# A nanobody against an actinomycete NAD(P)-binding oxidoreductase

The target is an NAD(P)-binding oxidoreductase from Actinomycetes: MILAIRSMDAAKEAGVDRYVMVSYLRARAGHGVATDDPFYPYIESKKAADEHLRGSGLDYTILAPDVLSLDEPTGRIDRVIVPADRTTVPRADVAAVAAAVLTDPTTIGRTIGFRAGGTPIAEAIHG

The starting nanobody, numbered sequentially along its chain, is: EVQLVESGGGVVQPGGSLRLSCVASRIPSIRRVNAWYRQTPGNQRDWLATITGRGRTYYADSVKGRFTVSRDNAKNTVYLQMNSLRPEDTALYYCRDYTYDYWGQGTLVTVSS

Modelled complex:
């Protein structure tokens, strides 16, 4: 959280406008994670970083994958809001999504929730 | 309740101009990211333009140089200035608020001689 906020503030001071951040699909208000859960600090940190970025004025895209996996990338995802059961997405596909949003201006100002799926990345993110 | 209301559509001859407006109600105006789309019957809505929270603008190649998106935060209104209109610009035009993920109802633009 603190490092992410410092990075956003430094980008603004340097005049960098485009900012892509990897968050987490289930890191939102009302996430239901108990305060004594070992993942609570992580979830709250992601939620706070998202809120700071949305208020920053940067040309941001928030990538919100579900649980990361070590599976081989497929180049395909599904856009989702928050499915009841946890789902996964290969880490390498998240990196490919990050690269793809940098060249697609329809992704600016958006949060993109996703998991492993059947739609080519470029198609799934385009808005 | 929250609404986006488009206006300014109408009939215009090729080469003409129109300015569309999108008034937001009950939505905070600060740092919103807004976009314009258009749709013909039987097709998906096509992205045309985005204006970011800082006011930076982005355009689809099909409208670049002809259309201009702008925003008046005091009036909570987003505009689309459309110049050099062509018959293929005939469509239902929608505004969208990416920050709160709302769509307007649409305003019809017809370009014909």

All structures and binding outcomes here are computed predictions, not measurements.

## CDR1 and the charged contacts

R31Q, in CDR1, is predicted to bind about as strongly as the starting design, which remains the incumbent. The arginine rests against target G57, whereas glutamine rests against target G55. One glycine contact replaces another, and the positive charge seems dispensable.

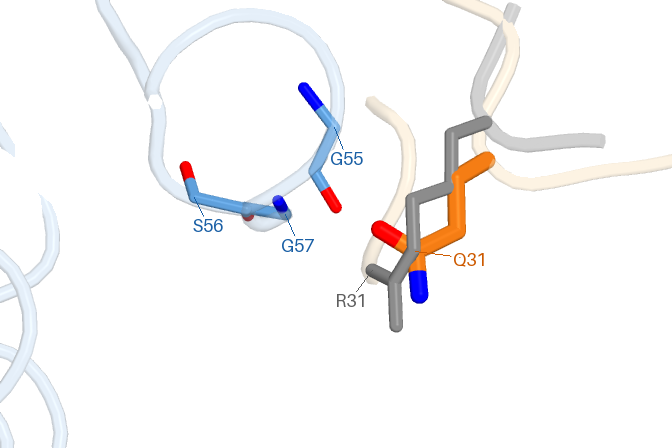
R31Q near target G55, S56 and G57, with the old side chain gray, the new one orange and target residues blue. In every panel, a dashed line is a polar contact in that particular model; only those that persist from model to model count as bonds in the text.

For R56Y+Y58T+R96K+Y98R, the predicted binding verdict is unfavorable. In the incumbent's CDR2, R56 forms salt bridges with target D17 and D59, and Y58 covers target P105 and I108. In CDR3, R96 and Y98 both adjoin target R110. The mutant has no reliable placement, but losing the salt bridges and adding positive charge near R110 are both plausible costs.

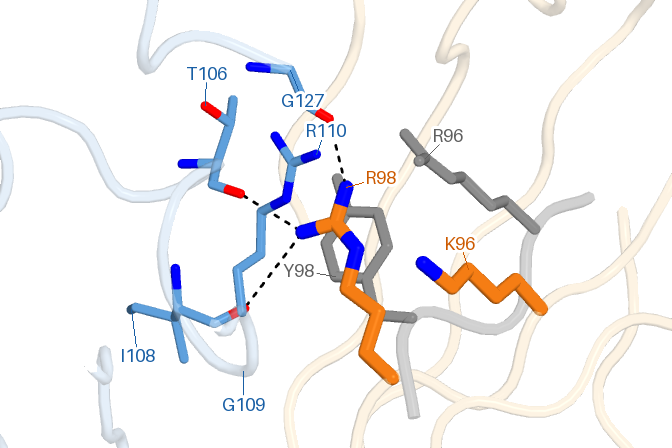
Y98R and R96K near target I108, G109 and R110.

With R56Y alone, the nanobody is expected to bind less tightly, and its position is again uncertain. Tyrosine can hydrogen-bond but cannot balance the charges of target D17 and D59, which suggests that this acidic patch needs a cation.

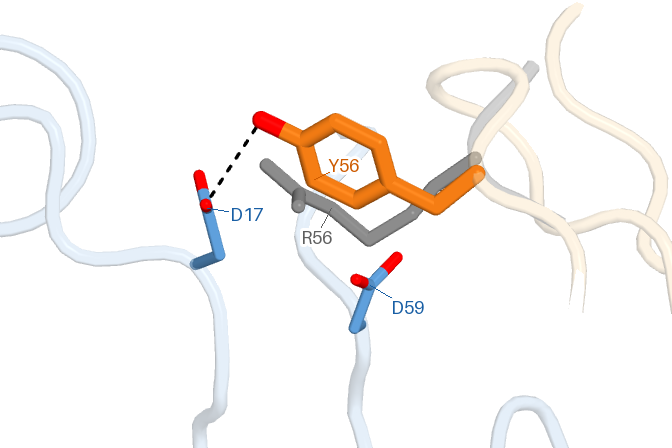
R56Y beside target D17 and D59.

## CDR3 and target I108 to R110

Carrying Y98N, the modelled complex appears far more stable, and this mutant becomes the incumbent. The tyrosine only leans on target R110. Asparagine keeps that contact, adds target G109 and hydrogen-bonds to the backbone of target I108, while binder R96 now lies against R110. A short amide apparently suits this exposed backbone better than a large ring.

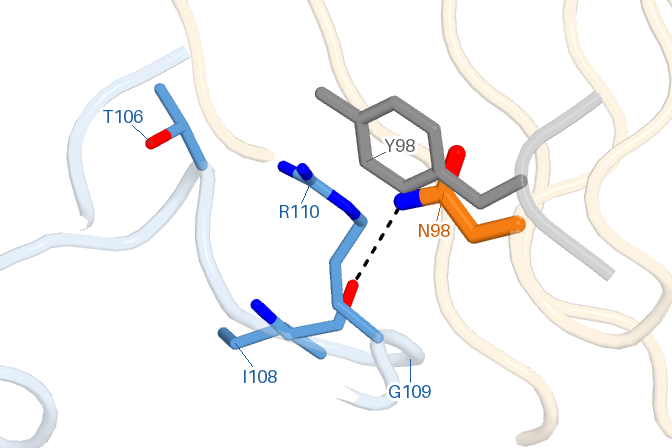
Y98N beside target I108, G109 and R110.

R31S+T50F+R96I is predicted to be a much weaker binder than the incumbent. Binder R31 and R96 had touched target G57 and R110 respectively, and T50 in CDR2 had grazed target P105. Phenylalanine may be too bulky there, but without a trustworthy model of the complex the mutations cannot be separated.

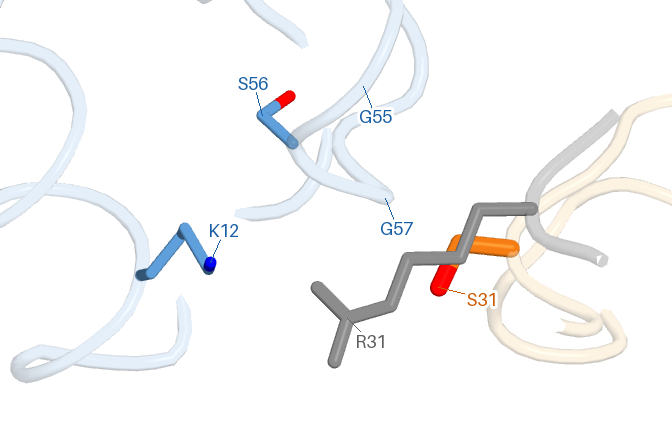
R31S near target G55, S56 and G57.

## CDR2 and the acidic patch

For T52V+R56G+R96N, the computed affinity declines. Binder T52 hydrogen-bonds to target D59; valine, similar in shape but lacking the hydroxyl, only brushes target D59 and I108. Glycine gives up the salt bridge to target D17, N96 makes no lasting contact, and the nanobody shifts. The lost polar pairings are a likely cause.

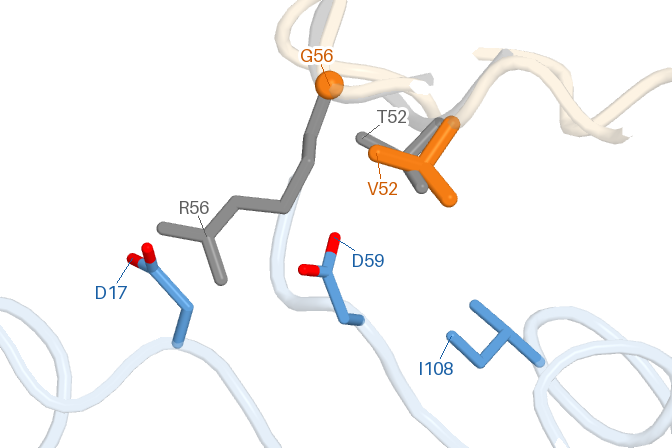
T52V and R56G near target D17, D59 and I108.

The R54K mutant, altered in CDR2, is predicted to bind about as strongly as the incumbent and is not kept. Lysine retains the salt bridge with target D17 and the contact with target G57, but drops arginine's hydrogen bond to the G57 backbone. That bond seems to matter little.

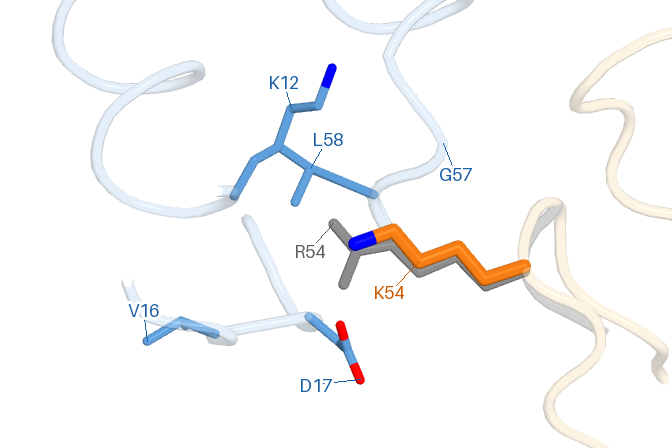
R54K beside target D17, G57 and L58.

## CDR1, CDR3 and the target's glycines

For I30Y, in CDR1, the computed verdict on binding is neutral, and the incumbent stays. Neither side chain holds a steady contact with the target. A main-chain hydrogen bond appears between binder T99 and target G109, without evident benefit.

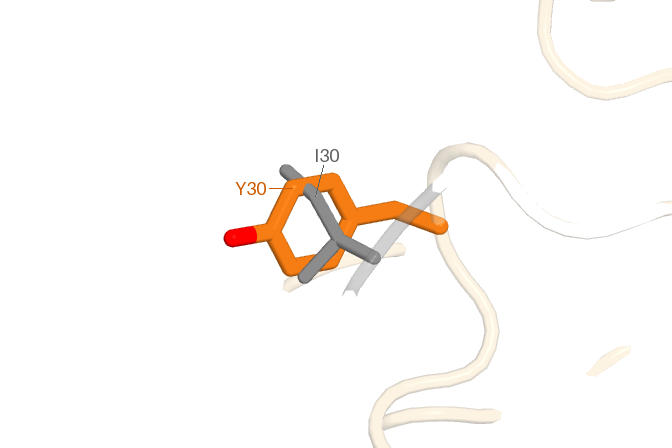
I30Y, with no target residue near enough to draw.

Following N98S, the nanobody is expected to bind less tightly. Serine loses the hydrogen bond to the target I108 backbone and only skims I108, G109 and R110. Being small and polar is evidently not enough, and asparagine's extra reach probably matters.

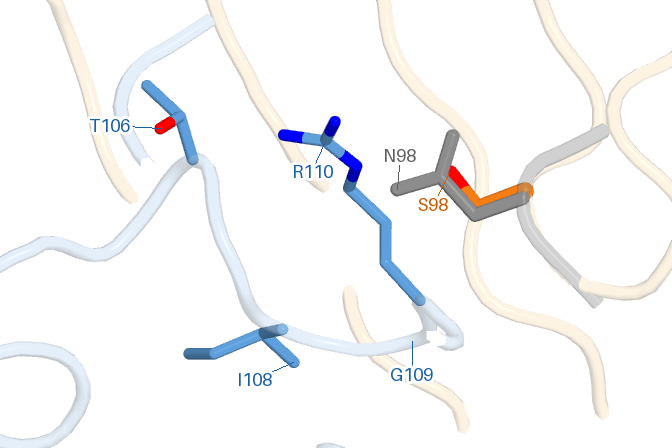
N98S beside target I108, G109 and R110.

With V33W+Y58F+T99I, the predicted complex appears far less stable and has no dependable arrangement. In the incumbent, V33 of CDR1 nestles against target I108 and G109, where tryptophan may not fit. However, binder Y58 also loses its hydroxyl near target P105 and I108, and T99, lightly touching target Y60 and G109, turns hydrophobic.

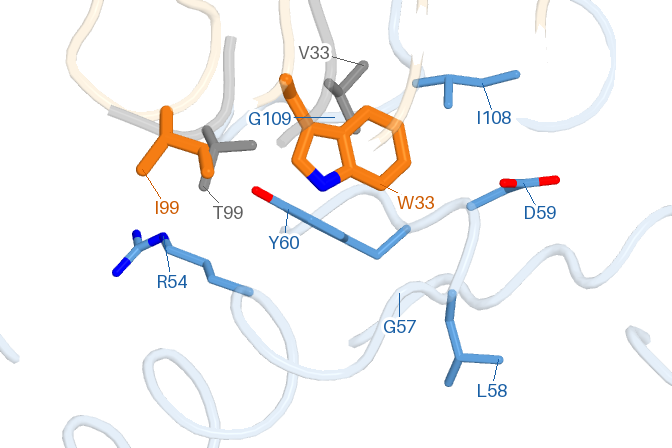
V33W and T99I near target Y60, I108 and G109.

R56F+Y58R+N98S is modelled as a much weaker binder, with no convincing placement. It removes the salt bridge to target D17 and repeats the serine that is unfavorable alone. It also puts a charge where binder Y58 covers the nonpolar target residues P105 and I108, which may compound the loss.

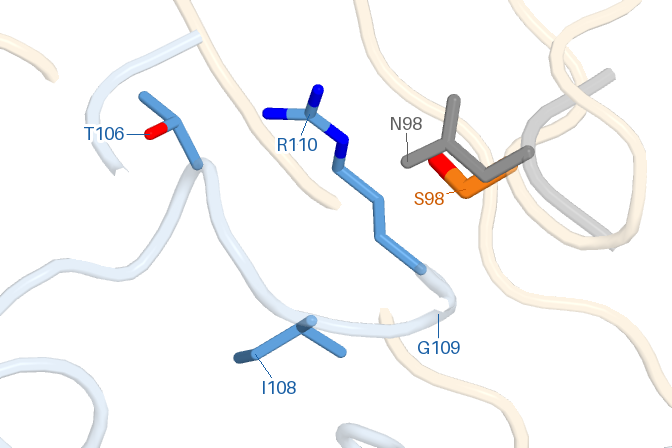
N98S near target T106, I108, G109 and R110.

For I30Y+R31P+G53A, the predicted affinity improves, and all three mutations are carried forward. Binder Y30 now meets target R54, and P31 touches target G55 as well as G57. In CDR2, A53 reaches target G57 where glycine had no steady contact, and T52 gains target I108. Closer packing is the likely explanation, since the target's glycines let compact side chains approach its backbone. I30Y is neutral alone, so the gain seems to need at least one of its companions.

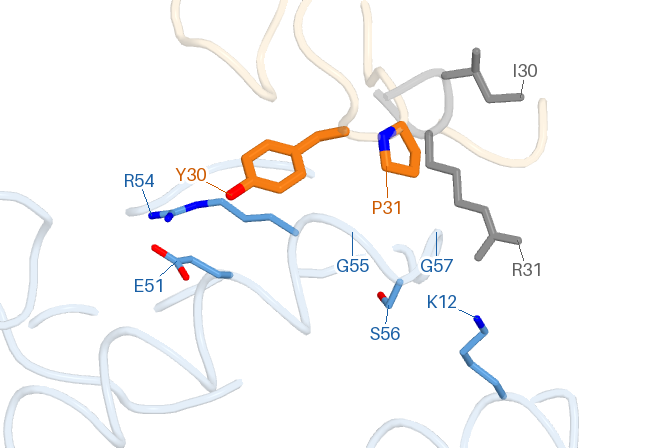
R31P and I30Y near target R54, G55 and G57.

## The three CDRs around target D59 and I108

The V33M+R54I+N98D mutant is predicted to bind far less strongly than the new incumbent. Binder M33 leaves target I108 and G109, and I54 cannot form the salt bridge to target D17. Binder D98 trades the I108 backbone for a salt bridge with target R54 and hydrogen bonds with target Y60 and T111. The nanobody shifts, pairing its R32 with target E51 but pulling P31 off the target glycines and framework W47 off target P105. The new polar contacts apparently cannot repay the lost fit.

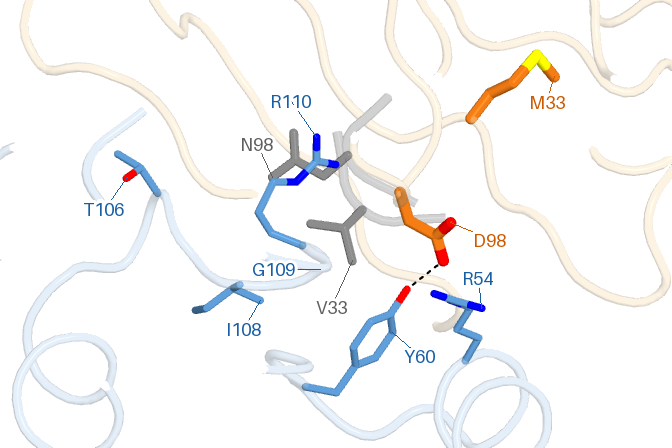
N98D and V33M with target R54, Y60, I108 and G109.

On T52N+R56Y+N98L+T99W, the predicted binding verdict is strongly unfavorable, and no clear binding mode emerges. Tyrosine cannot keep the salt bridges to target D17 and D59, and leucine lacks the amide that suits the target I108 backbone. Those losses could suffice, leaving the effects of N52 near target D59 and W99 near target Y60 unknown.

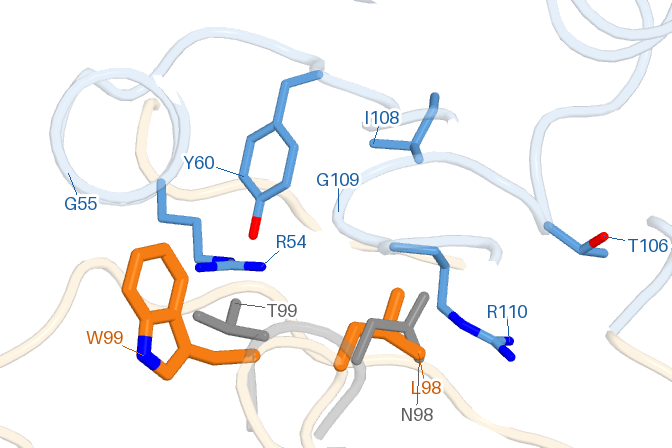
N98L and T99W near target R54, Y60, I108 and G109.

After P31I+T52F+R54K+R56I, the nanobody is expected to bind much less tightly and cannot be placed with confidence. R54K is tolerated alone, so suspicion falls on the hydrophobic residues replacing binder T52 and R56, which offer the target's acidic patch neither hydroxyl nor charge. Losing proline's fit against target G55 and G57 may contribute.

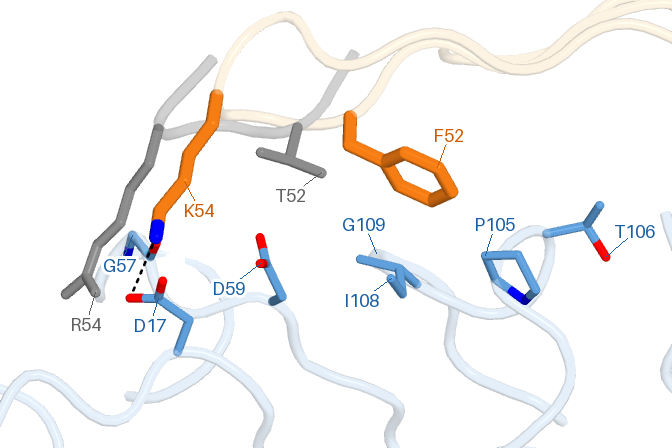
R54K and T52F near target D17, G57, D59 and I108.

Carrying Y30F+A53L+R56N+Y58F, the computed complex appears less stable. Binder F58 still covers target P105 and I108, and L53 keeps target G57 while adding a backbone hydrogen bond to target D59. But N56 scarcely reaches target D17 and D59, F30 leaves target R54, and P31 loses the target glycines. The missing salt bridges and CDR1 packing probably outweigh the added bond.

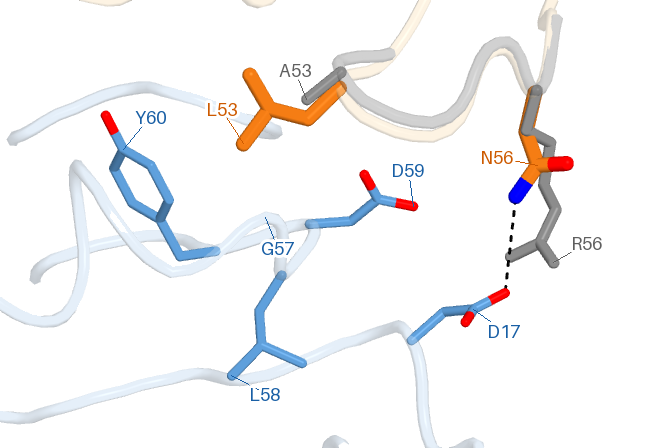
A53L and R56N beside target D17, G57 and D59.

P31L+Y58G+N98E is predicted to be a far weaker binder, with its orientation unresolved. Glycine strips the ring from target P105 and I108, glutamate's side chain cannot donate a hydrogen bond to the I108 backbone, and leucine replaces the compact proline at target G55 and G57. Any of these could contribute.

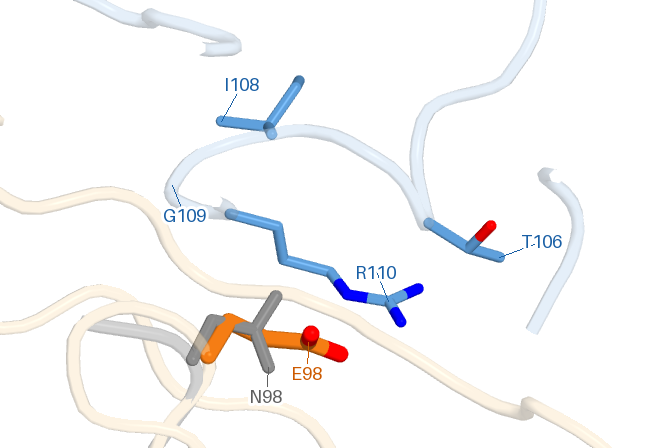
N98E, laid onto the incumbent's pose, near target I108, G109 and R110.

## From target R110 to P105

For S29K+R54K+R96V+T99Y, the modelled affinity improves, making this the incumbent. Valine removes the positive charge beside target R110, which now forms a salt bridge with binder D101 and a hydrogen bond with binder N98. Y99 lies against target R54, where threonine had only grazed target Y60 and G109. Binder K54 keeps the bridge to target D17 but leaves G57, and K29, like the serine before it, has no steady contact. Relieved repulsion and added packing are plausible causes, though neither is isolated.

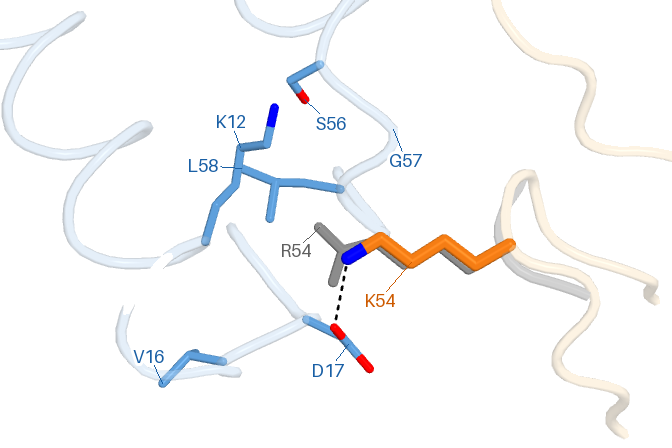
R54K near target D17, S56 and G57.

V33G+T50V+A53G+Y58F is predicted to bind far less strongly than the incumbent. The new glycines remove side chains that touch target I108 and G109 (V33) and target G57 (A53), while the other mutations delete hydroxyls near target P105. Lost packing and looser loops may be responsible, but the mutant's placement is too uncertain to tell.

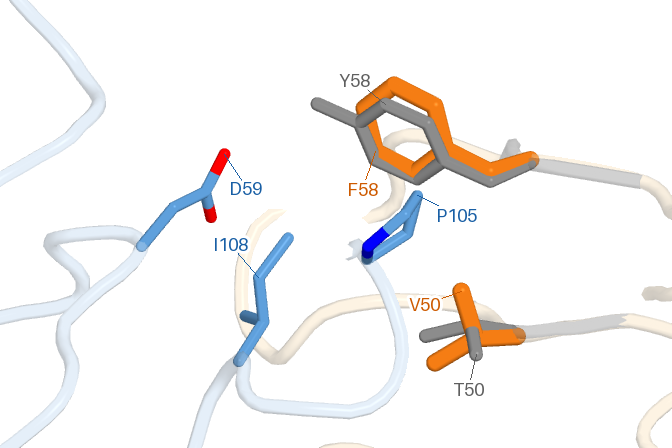
Y58F and T50V, laid onto the incumbent's pose, near target D59, P105 and I108.

## The whole interface

The best design carries S29K+I30Y+R31P+G53A+R54K+R96V+Y98N+T99Y. It is predicted to bind far better than the starting nanobody, through a confidently modelled interface.

Its sequence is: EVQLVESGGGVVQPGGSLRLSCVASRIPKYPRVNAWYRQTPGNQRDWLATITAKGRTYYADSVKGRFTVSRDNAKNTVYLQMNSLRPEDTALYYCVDNYYDYWGQGTLVTVSS

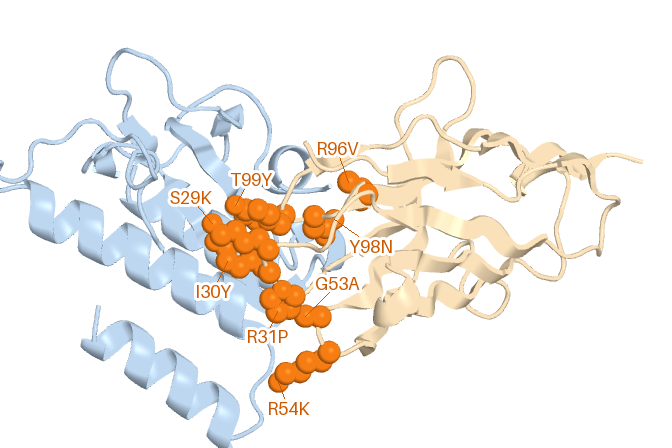
The final complex, with the target pale blue, the binder pale orange and side chains that differ from the start as orange spheres.

The predictions most clearly favor asparagine at binder position 98, hydrogen-bonded to the target I108 backbone, and arginine at 56, paired with target D17 and D59. Single mutations support both. At binder position 54, either lysine or arginine serves D17.

On the evidence of combined mutations, they also favor compact P31 and A53 against the target's glycines, tyrosines at 30 and 99 against target R54, and an uncharged valine at 96, with binder D101 pairing with target R110. Binder V33, T52 and Y58 pack around target I108, and every mutant that alters them fares worse, though none changes them alone. Framework Y37 and W47 meet target G127 and P105 respectively, but are untested.

The predictions argue against removing the charge at 56, replacing the amide at 98, and putting either bulky residues or glycine where small side chains already fit.